User: What surface of the bacterial ribonuclease VapC does this antibody Fv cover?

Target: MKILDSDHCIAILRGRLDLQMQVGATEDLAVTSVSVAELMHGANRSQRPADNLARLDVLLAALVILPFDEATARRFGVLKAALEKSGSPLHDMDLQIASIALENNAPLVTHNRRHFSRIENLTREDWLAE

Starting design: VH: QVQLQESGPGLVKPSETLSLTCTVSGFSVGFSLSHWVRQAPGKGLEWLGVIGPFELTNYNTPFTSRLTISVDTSKNQFSLKLSSVTAADTAVYYCARSIRGAFPHWGQGTLVTVSS VL: EIVLTQSPDFQSVTPKEKVTITCRASQSIDDDLHWYQQKPDQSPKLLIKHASTLESGIPSRFSGSGSGTDFTLTINSLEAEDAATYYCQQVYAGRATFGQGTKLEIK

Reply: It covers a helix end and loop from Ile12 to Gln20, a helical face bearing Arg55, Val58, Leu59 and Ala62, and the tail around Leu128. All structures and outcomes here are computed predictions, not laboratory measurements. HC and LC mark the binder's heavy and light chains, each numbered sequentially. Changes are made to the template, the best design so far.

User: HC Pro53 rests on target Leu19, and HC Leu56 on target Leu13, Arg55 and Val58. Does changing HC Pro53 to Val and HC Leu56 to Trp weaken or strengthen the grip?

Reply: It greatly weakens the predicted grip. No reliable binding arrangement emerges, so contacts cannot explain the loss or separate the changes.

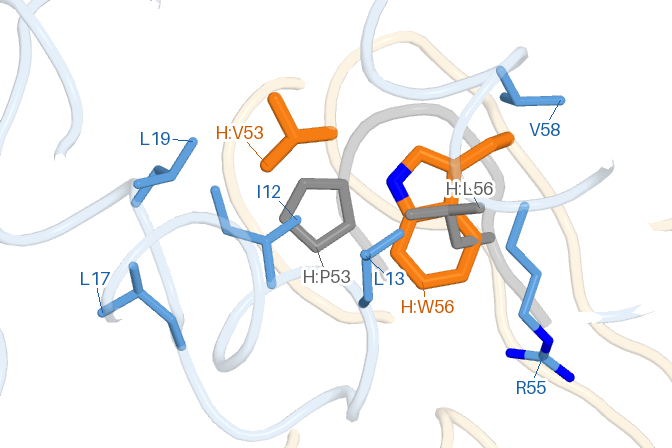
HC Pro53 to Val and HC Leu56 to Trp near target Leu13, Leu19 and Val58, with old side chains gray, new ones orange and target residues blue. In every panel, a dashed line is a polar contact in that particular model; the discussion ignores those that don't recur across predictions.

User: HC Arg97 forms a salt bridge with target Asp18. How would you describe the impact of HC Arg97 to Trp with HC Pro53 to Gly, beside target Leu19?

Reply: Negative for predicted binding. The binder's placement is uncertain, though losing the charge pair or loosening the proline's loop could contribute.

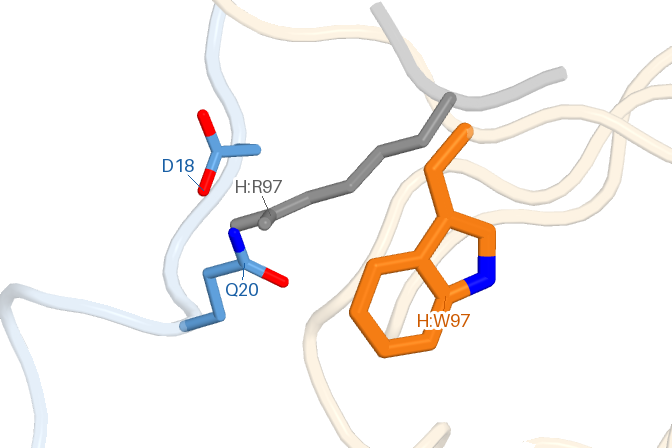
HC Arg97 to Trp near target Asp18 and Gln20.

User: HC Leu33 lies against target Gly15 through Asp18. Changing HC Leu33 to Tyr would impair recognition. True?

Reply: Not true; predicted recognition improves greatly, and this becomes the template. Tyrosine contacts target Ile12, Gly15 and Leu17 and hydrogen-bonds to the backbones of Ile12 and Leu17. Its ring probably fills the space while its hydroxyl anchors the loop. Elsewhere, HC Asn58 meets target Arg55 and LC Arg95 meets target Arg48, while some contacts with target Gln20 and Arg55 disappear.

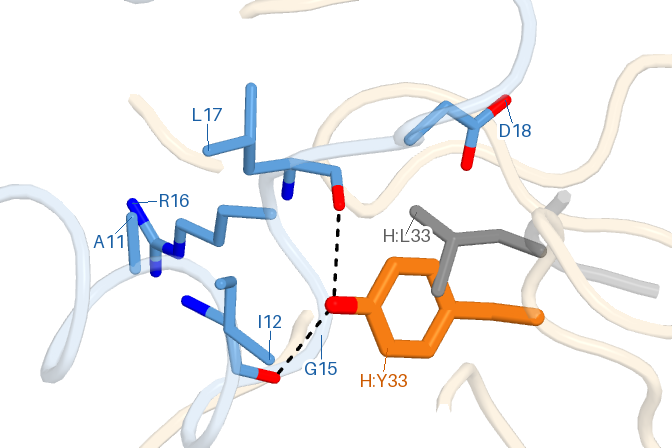
HC Leu33 to Tyr near target Ile12, Gly15 and Leu17.

User: HC Tyr33 holds that loop, while HC Ser98 grazes target Gly15 and Asp18. In what direction, if any, would HC Tyr33 to Phe plus HC Ser98 to Thr move binding?

Reply: Downward, in the prediction. Phenylalanine keeps similar packing without the hydrogen bonds, and threonine only brushes target Asp18. The missing hydroxyl is a plausible cause, though this pairing cannot isolate it.

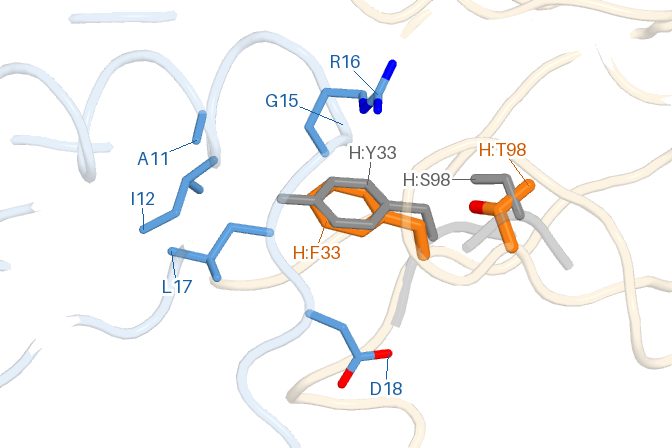
HC Tyr33 to Phe and HC Ser98 to Thr near target Ile12, Leu17 and Asp18.

User: HC Ser32 skims target Asp18 and Gln20, and LC Gly94 skims target Leu13 and Arg14. Do HC Ser32 to Asn and LC Gly94 to Trp weaken or strengthen the grip?

Reply: They weaken the modelled grip sharply, leaving no dependable structure of the complex. Either larger side chain might crowd its surroundings.

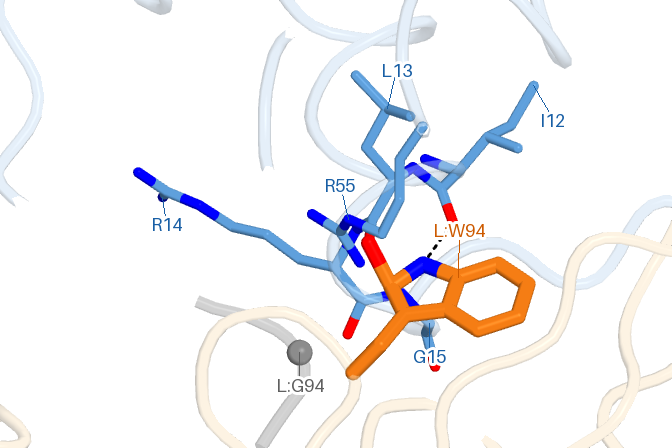
LC Gly94 to Trp near target Leu13 and Arg14.

User: HC Phe27 hardly reaches target Gln20. What is the impact of HC Phe27 to Thr?

Reply: Negative for expected binding. Threonine hydrogen-bonds to Gln20, but HC Phe31 and HC Tyr33 lose their bonds to the backbones of target Leu19 and Leu17, respectively. The original ring may support the binder loop's shape.

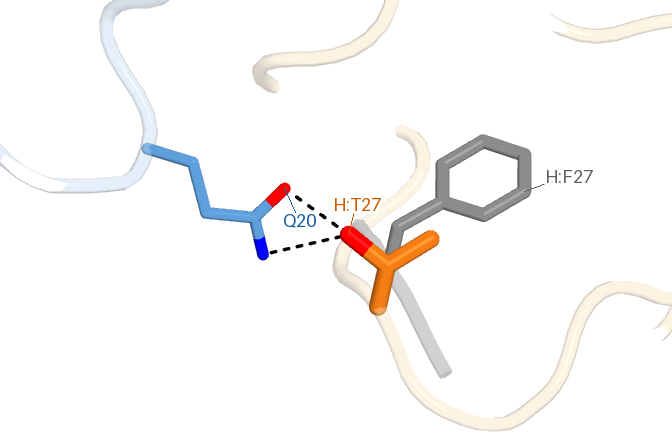
HC Phe27 to Thr near target Gln20.

User: HC Ser32 sits at the edge of target Asp18 and Gln20. Changing HC Ser32 to Asp would impair recognition. True?

Reply: True, predicted recognition is severely impaired. Aspartate only grazes Gln20, and the same bonds to target Leu17 and Leu19 disappear. A larger residue may unsettle the binder loop, perhaps aggravated here by repulsion from target Asp18.

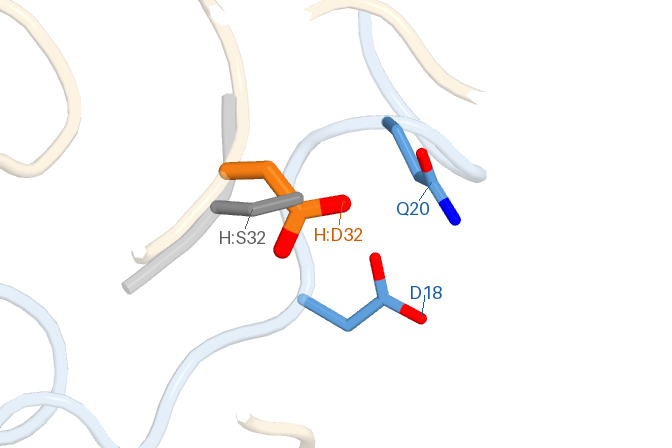
HC Ser32 to Asp near target Asp18 and Gln20.

User: HC Phe54 nestles against target Leu19, Leu59 and Ala62, and HC Leu56 against target Leu13, Arg55 and Val58. Which way, if any, would HC Phe54 to Pro with HC Leu56 to Phe move binding?

Reply: Far downward, as computed, with no trustworthy placement. This largely hydrophobic patch may need the original shapes, but neither change can be blamed alone.

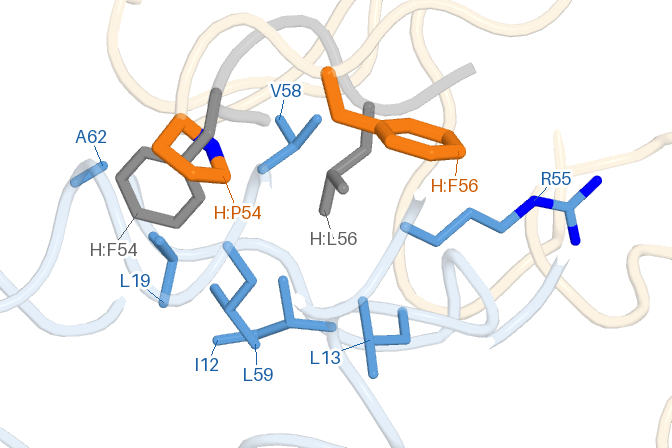
HC Phe54 to Pro and HC Leu56 to Phe near target Leu19, Val58 and Leu59.

User: Does HC Ser32 to Phe, replacing serine's faint contact with target Asp18 and Gln20, weaken or strengthen the grip?

Reply: It greatly weakens the predicted grip. The ring packs against both residues, so the contacts do not explain this. Together with the aspartate design, it suggests that this position needs a small side chain.

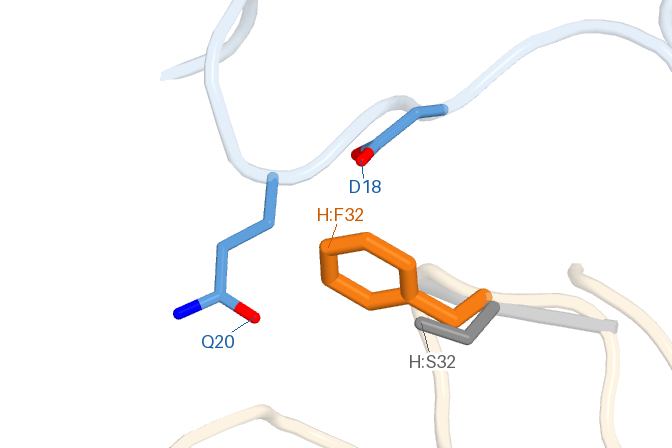
HC Ser32 to Phe near target Asp18 and Gln20.

User: HC Tyr33 bonds to the backbones of target Ile12 and Leu17. How would you describe the impact of HC Tyr33 to Val?

Reply: Negative for modelled binding. Valine touches only target Gly15, and gains elsewhere, including HC Arg100 against the target's tail, do not compensate. Like leucine, it probably lacks the reach and hydroxyl that suit this site.

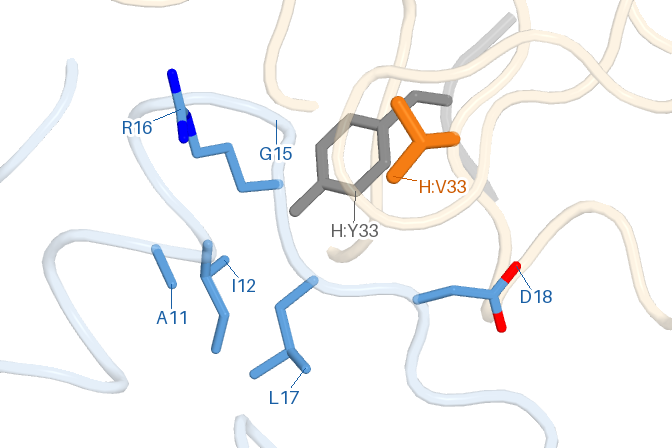
HC Tyr33 to Val near target Ile12, Gly15 and Leu17.

User: HC Arg97 pairs with target Asp18, and LC Gly94 brushes target Leu13 and Arg14. HC Arg97 to Pro with LC Gly94 to Asn would impair recognition. True?

Reply: True, recognition is predicted to suffer. Asparagine contacts target Arg14 and Gly15, with a backbone hydrogen bond to Arg14, but proline makes no lasting contact, and packing against target Arg55 is lost. Losing the salt bridge may outweigh the gains.

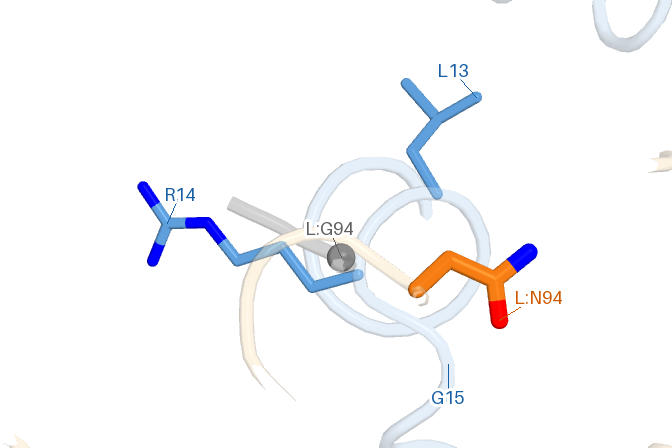
LC Gly94 to Asn near target Arg14 and Gly15.

User: HC Leu56 covers target Leu13, Arg55 and Val58, while HC Arg97 bridges to target Asp18. In what direction, if any, would HC Leu56 to Gly plus HC Arg97 to Gln move binding?

Reply: Steeply downward, by prediction. The binder finds no convincing position, plausibly because hydrophobic packing and a charge pair are removed together.

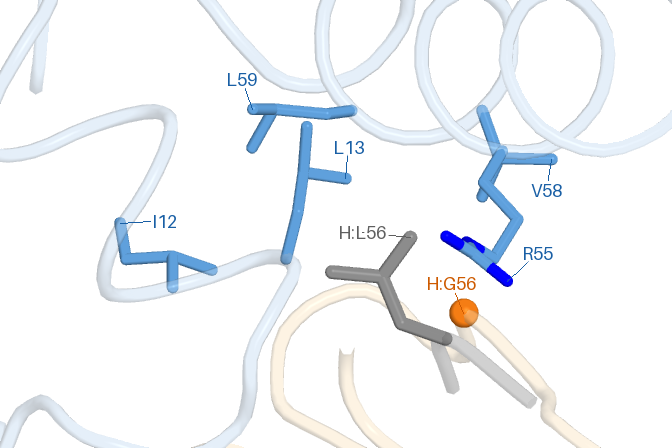
HC Leu56 to Gly near target Leu13, Arg55 and Val58.

User: HC Phe31 lies against target Leu19 and Gln20, bonding backbone to backbone with Leu19. Does HC Phe31 to Lys weaken or strengthen the grip?

Reply: It strengthens the predicted grip and joins HC Tyr33 in the template. Lysine keeps those contacts and adds a hydrogen bond to the backbone of target Val23. Its long carbon chain likely replaces the ring's packing while its amine reaches a carbonyl.

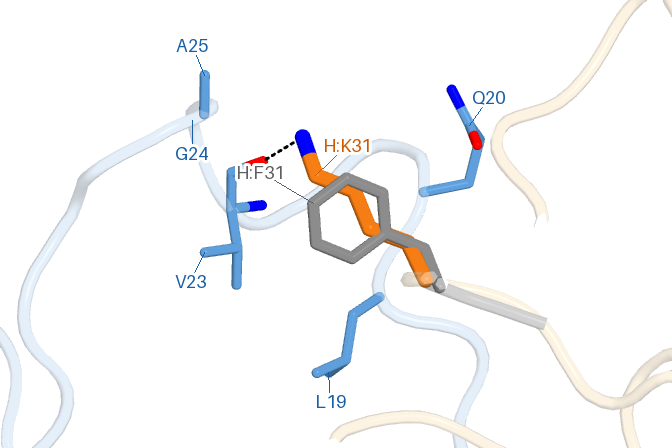
HC Phe31 to Lys near target Leu19, Gln20 and Val23.

User: HC Ser28 bonds through its backbone to target Gln20. LC Arg95 forms a salt bridge with target Asp51, near the like charges of target Arg48 and Arg55. What is the impact of HC Ser28 to Asn with LC Arg95 to Lys?

Reply: Negligible for predicted binding, so the template stays. Asparagine keeps the backbone bond, which needs no particular side chain. Lysine loses both the bridge and the closeness to Arg55, effects that may cancel.

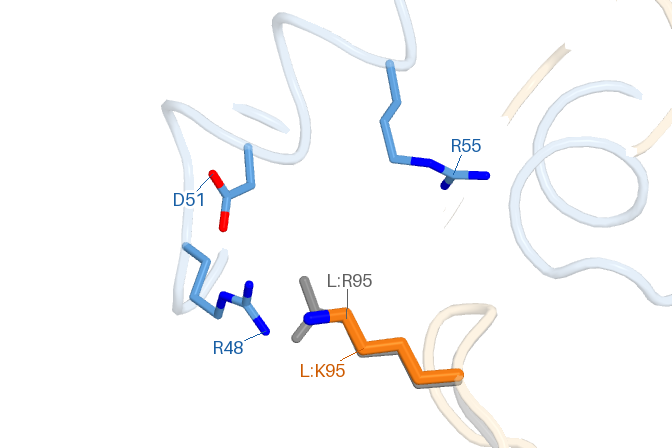
LC Arg95 to Lys near target Arg48, Asp51 and Arg55.

User: Amid those same target charges, LC Arg95 to Met would impair recognition. True?

Reply: Not true; computed recognition stays steady, and the template is unchanged. Methionine makes no persistent contact, again suggesting that arginine's attraction and repulsion roughly balance.

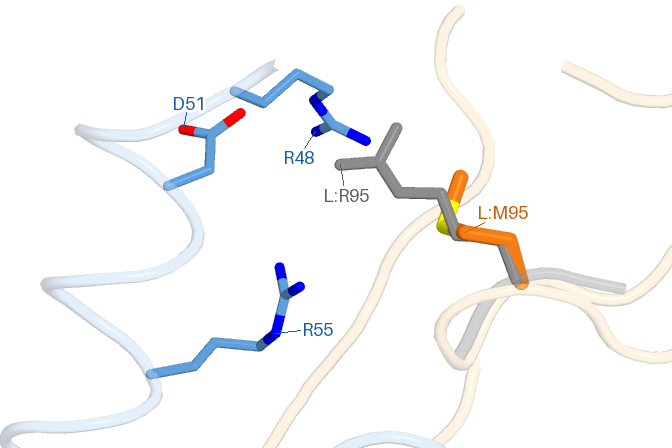
LC Arg95 to Met near target Arg48, Asp51 and Arg55.

User: HC Ser28 has its backbone bond to target Gln20, and LC Ala93 grazes target Arg14. Which way, if any, would HC Ser28 to Leu with LC Ala93 to Asp move binding?

Reply: Upward, as modelled, and both changes enter the template. Leucine keeps the bond and adds packing against Gln20. Aspartate still only grazes Arg14, though their opposite charges may attract. Either change could be responsible.

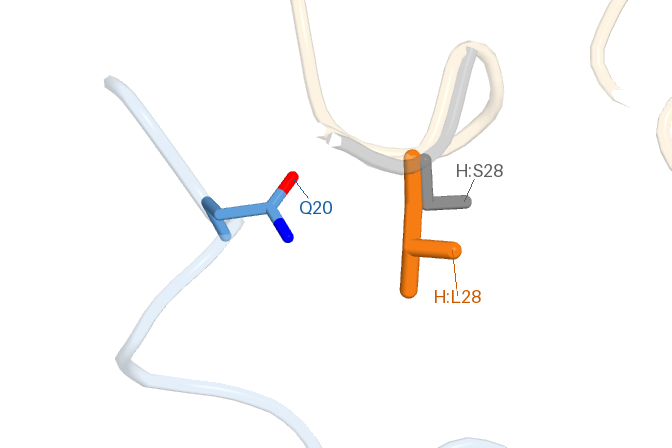
HC Ser28 to Leu near target Gln20.

User: Which design is best overall?

Reply: The one carrying HC Ser28 to Leu, HC Phe31 to Lys, HC Leu33 to Tyr and LC Ala93 to Asp. Its predicted binding is far better than the starting design's, and its interface is modelled with confidence.

Sequence: VH: QVQLQESGPGLVKPSETLSLTCTVSGFLVGKSYSHWVRQAPGKGLEWLGVIGPFELTNYNTPFTSRLTISVDTSKNQFSLKLSSVTAADTAVYYCARSIRGAFPHWGQGTLVTVSS VL: EIVLTQSPDFQSVTPKEKVTITCRASQSIDDDLHWYQQKPDQSPKLLIKHASTLESGIPSRFSGSGSGTDFTLTINSLEAEDAATYYCQQVYDGRATFGQGTKLEIK

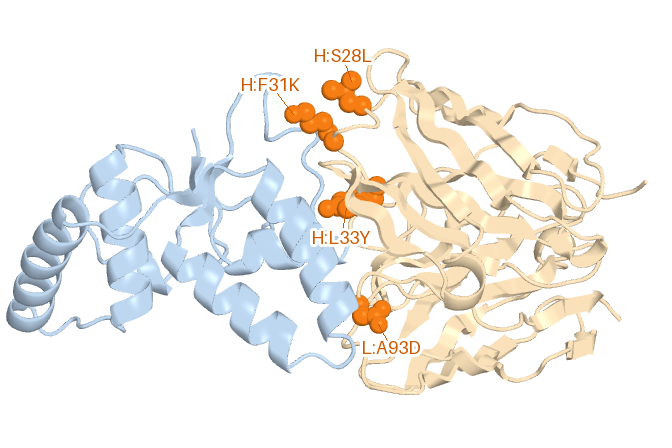
The whole final complex, with the target pale blue, the binder pale orange and side chains that differ from the start as orange spheres.

User: What does this target want from a binder?

Reply: The predictions favor side chains that both pack against the target loop and hydrogen-bond to its backbone: above all HC Tyr33, then HC Lys31, which reaches target Val23 and Gly24 in the best design. They favor keeping hydrophobic HC Pro53, Phe54 and Leu56 over target Leu19 and the helical face, and positive HC Arg97 opposite target Asp18, although those positions change only in paired designs. LC Asp32 pairs with target Arg16 and HC Arg100 holds the tail, but neither is varied. HC Leu28 and LC Asp93 are favored together, while LC Arg95 tolerates replacement.

The predictions disfavor enlarging HC Ser32, trading HC Phe27 for threonine or giving up HC Tyr33. An added contact at the edge appears not to repay the loss of hydrogen bonds to the target loop's backbone.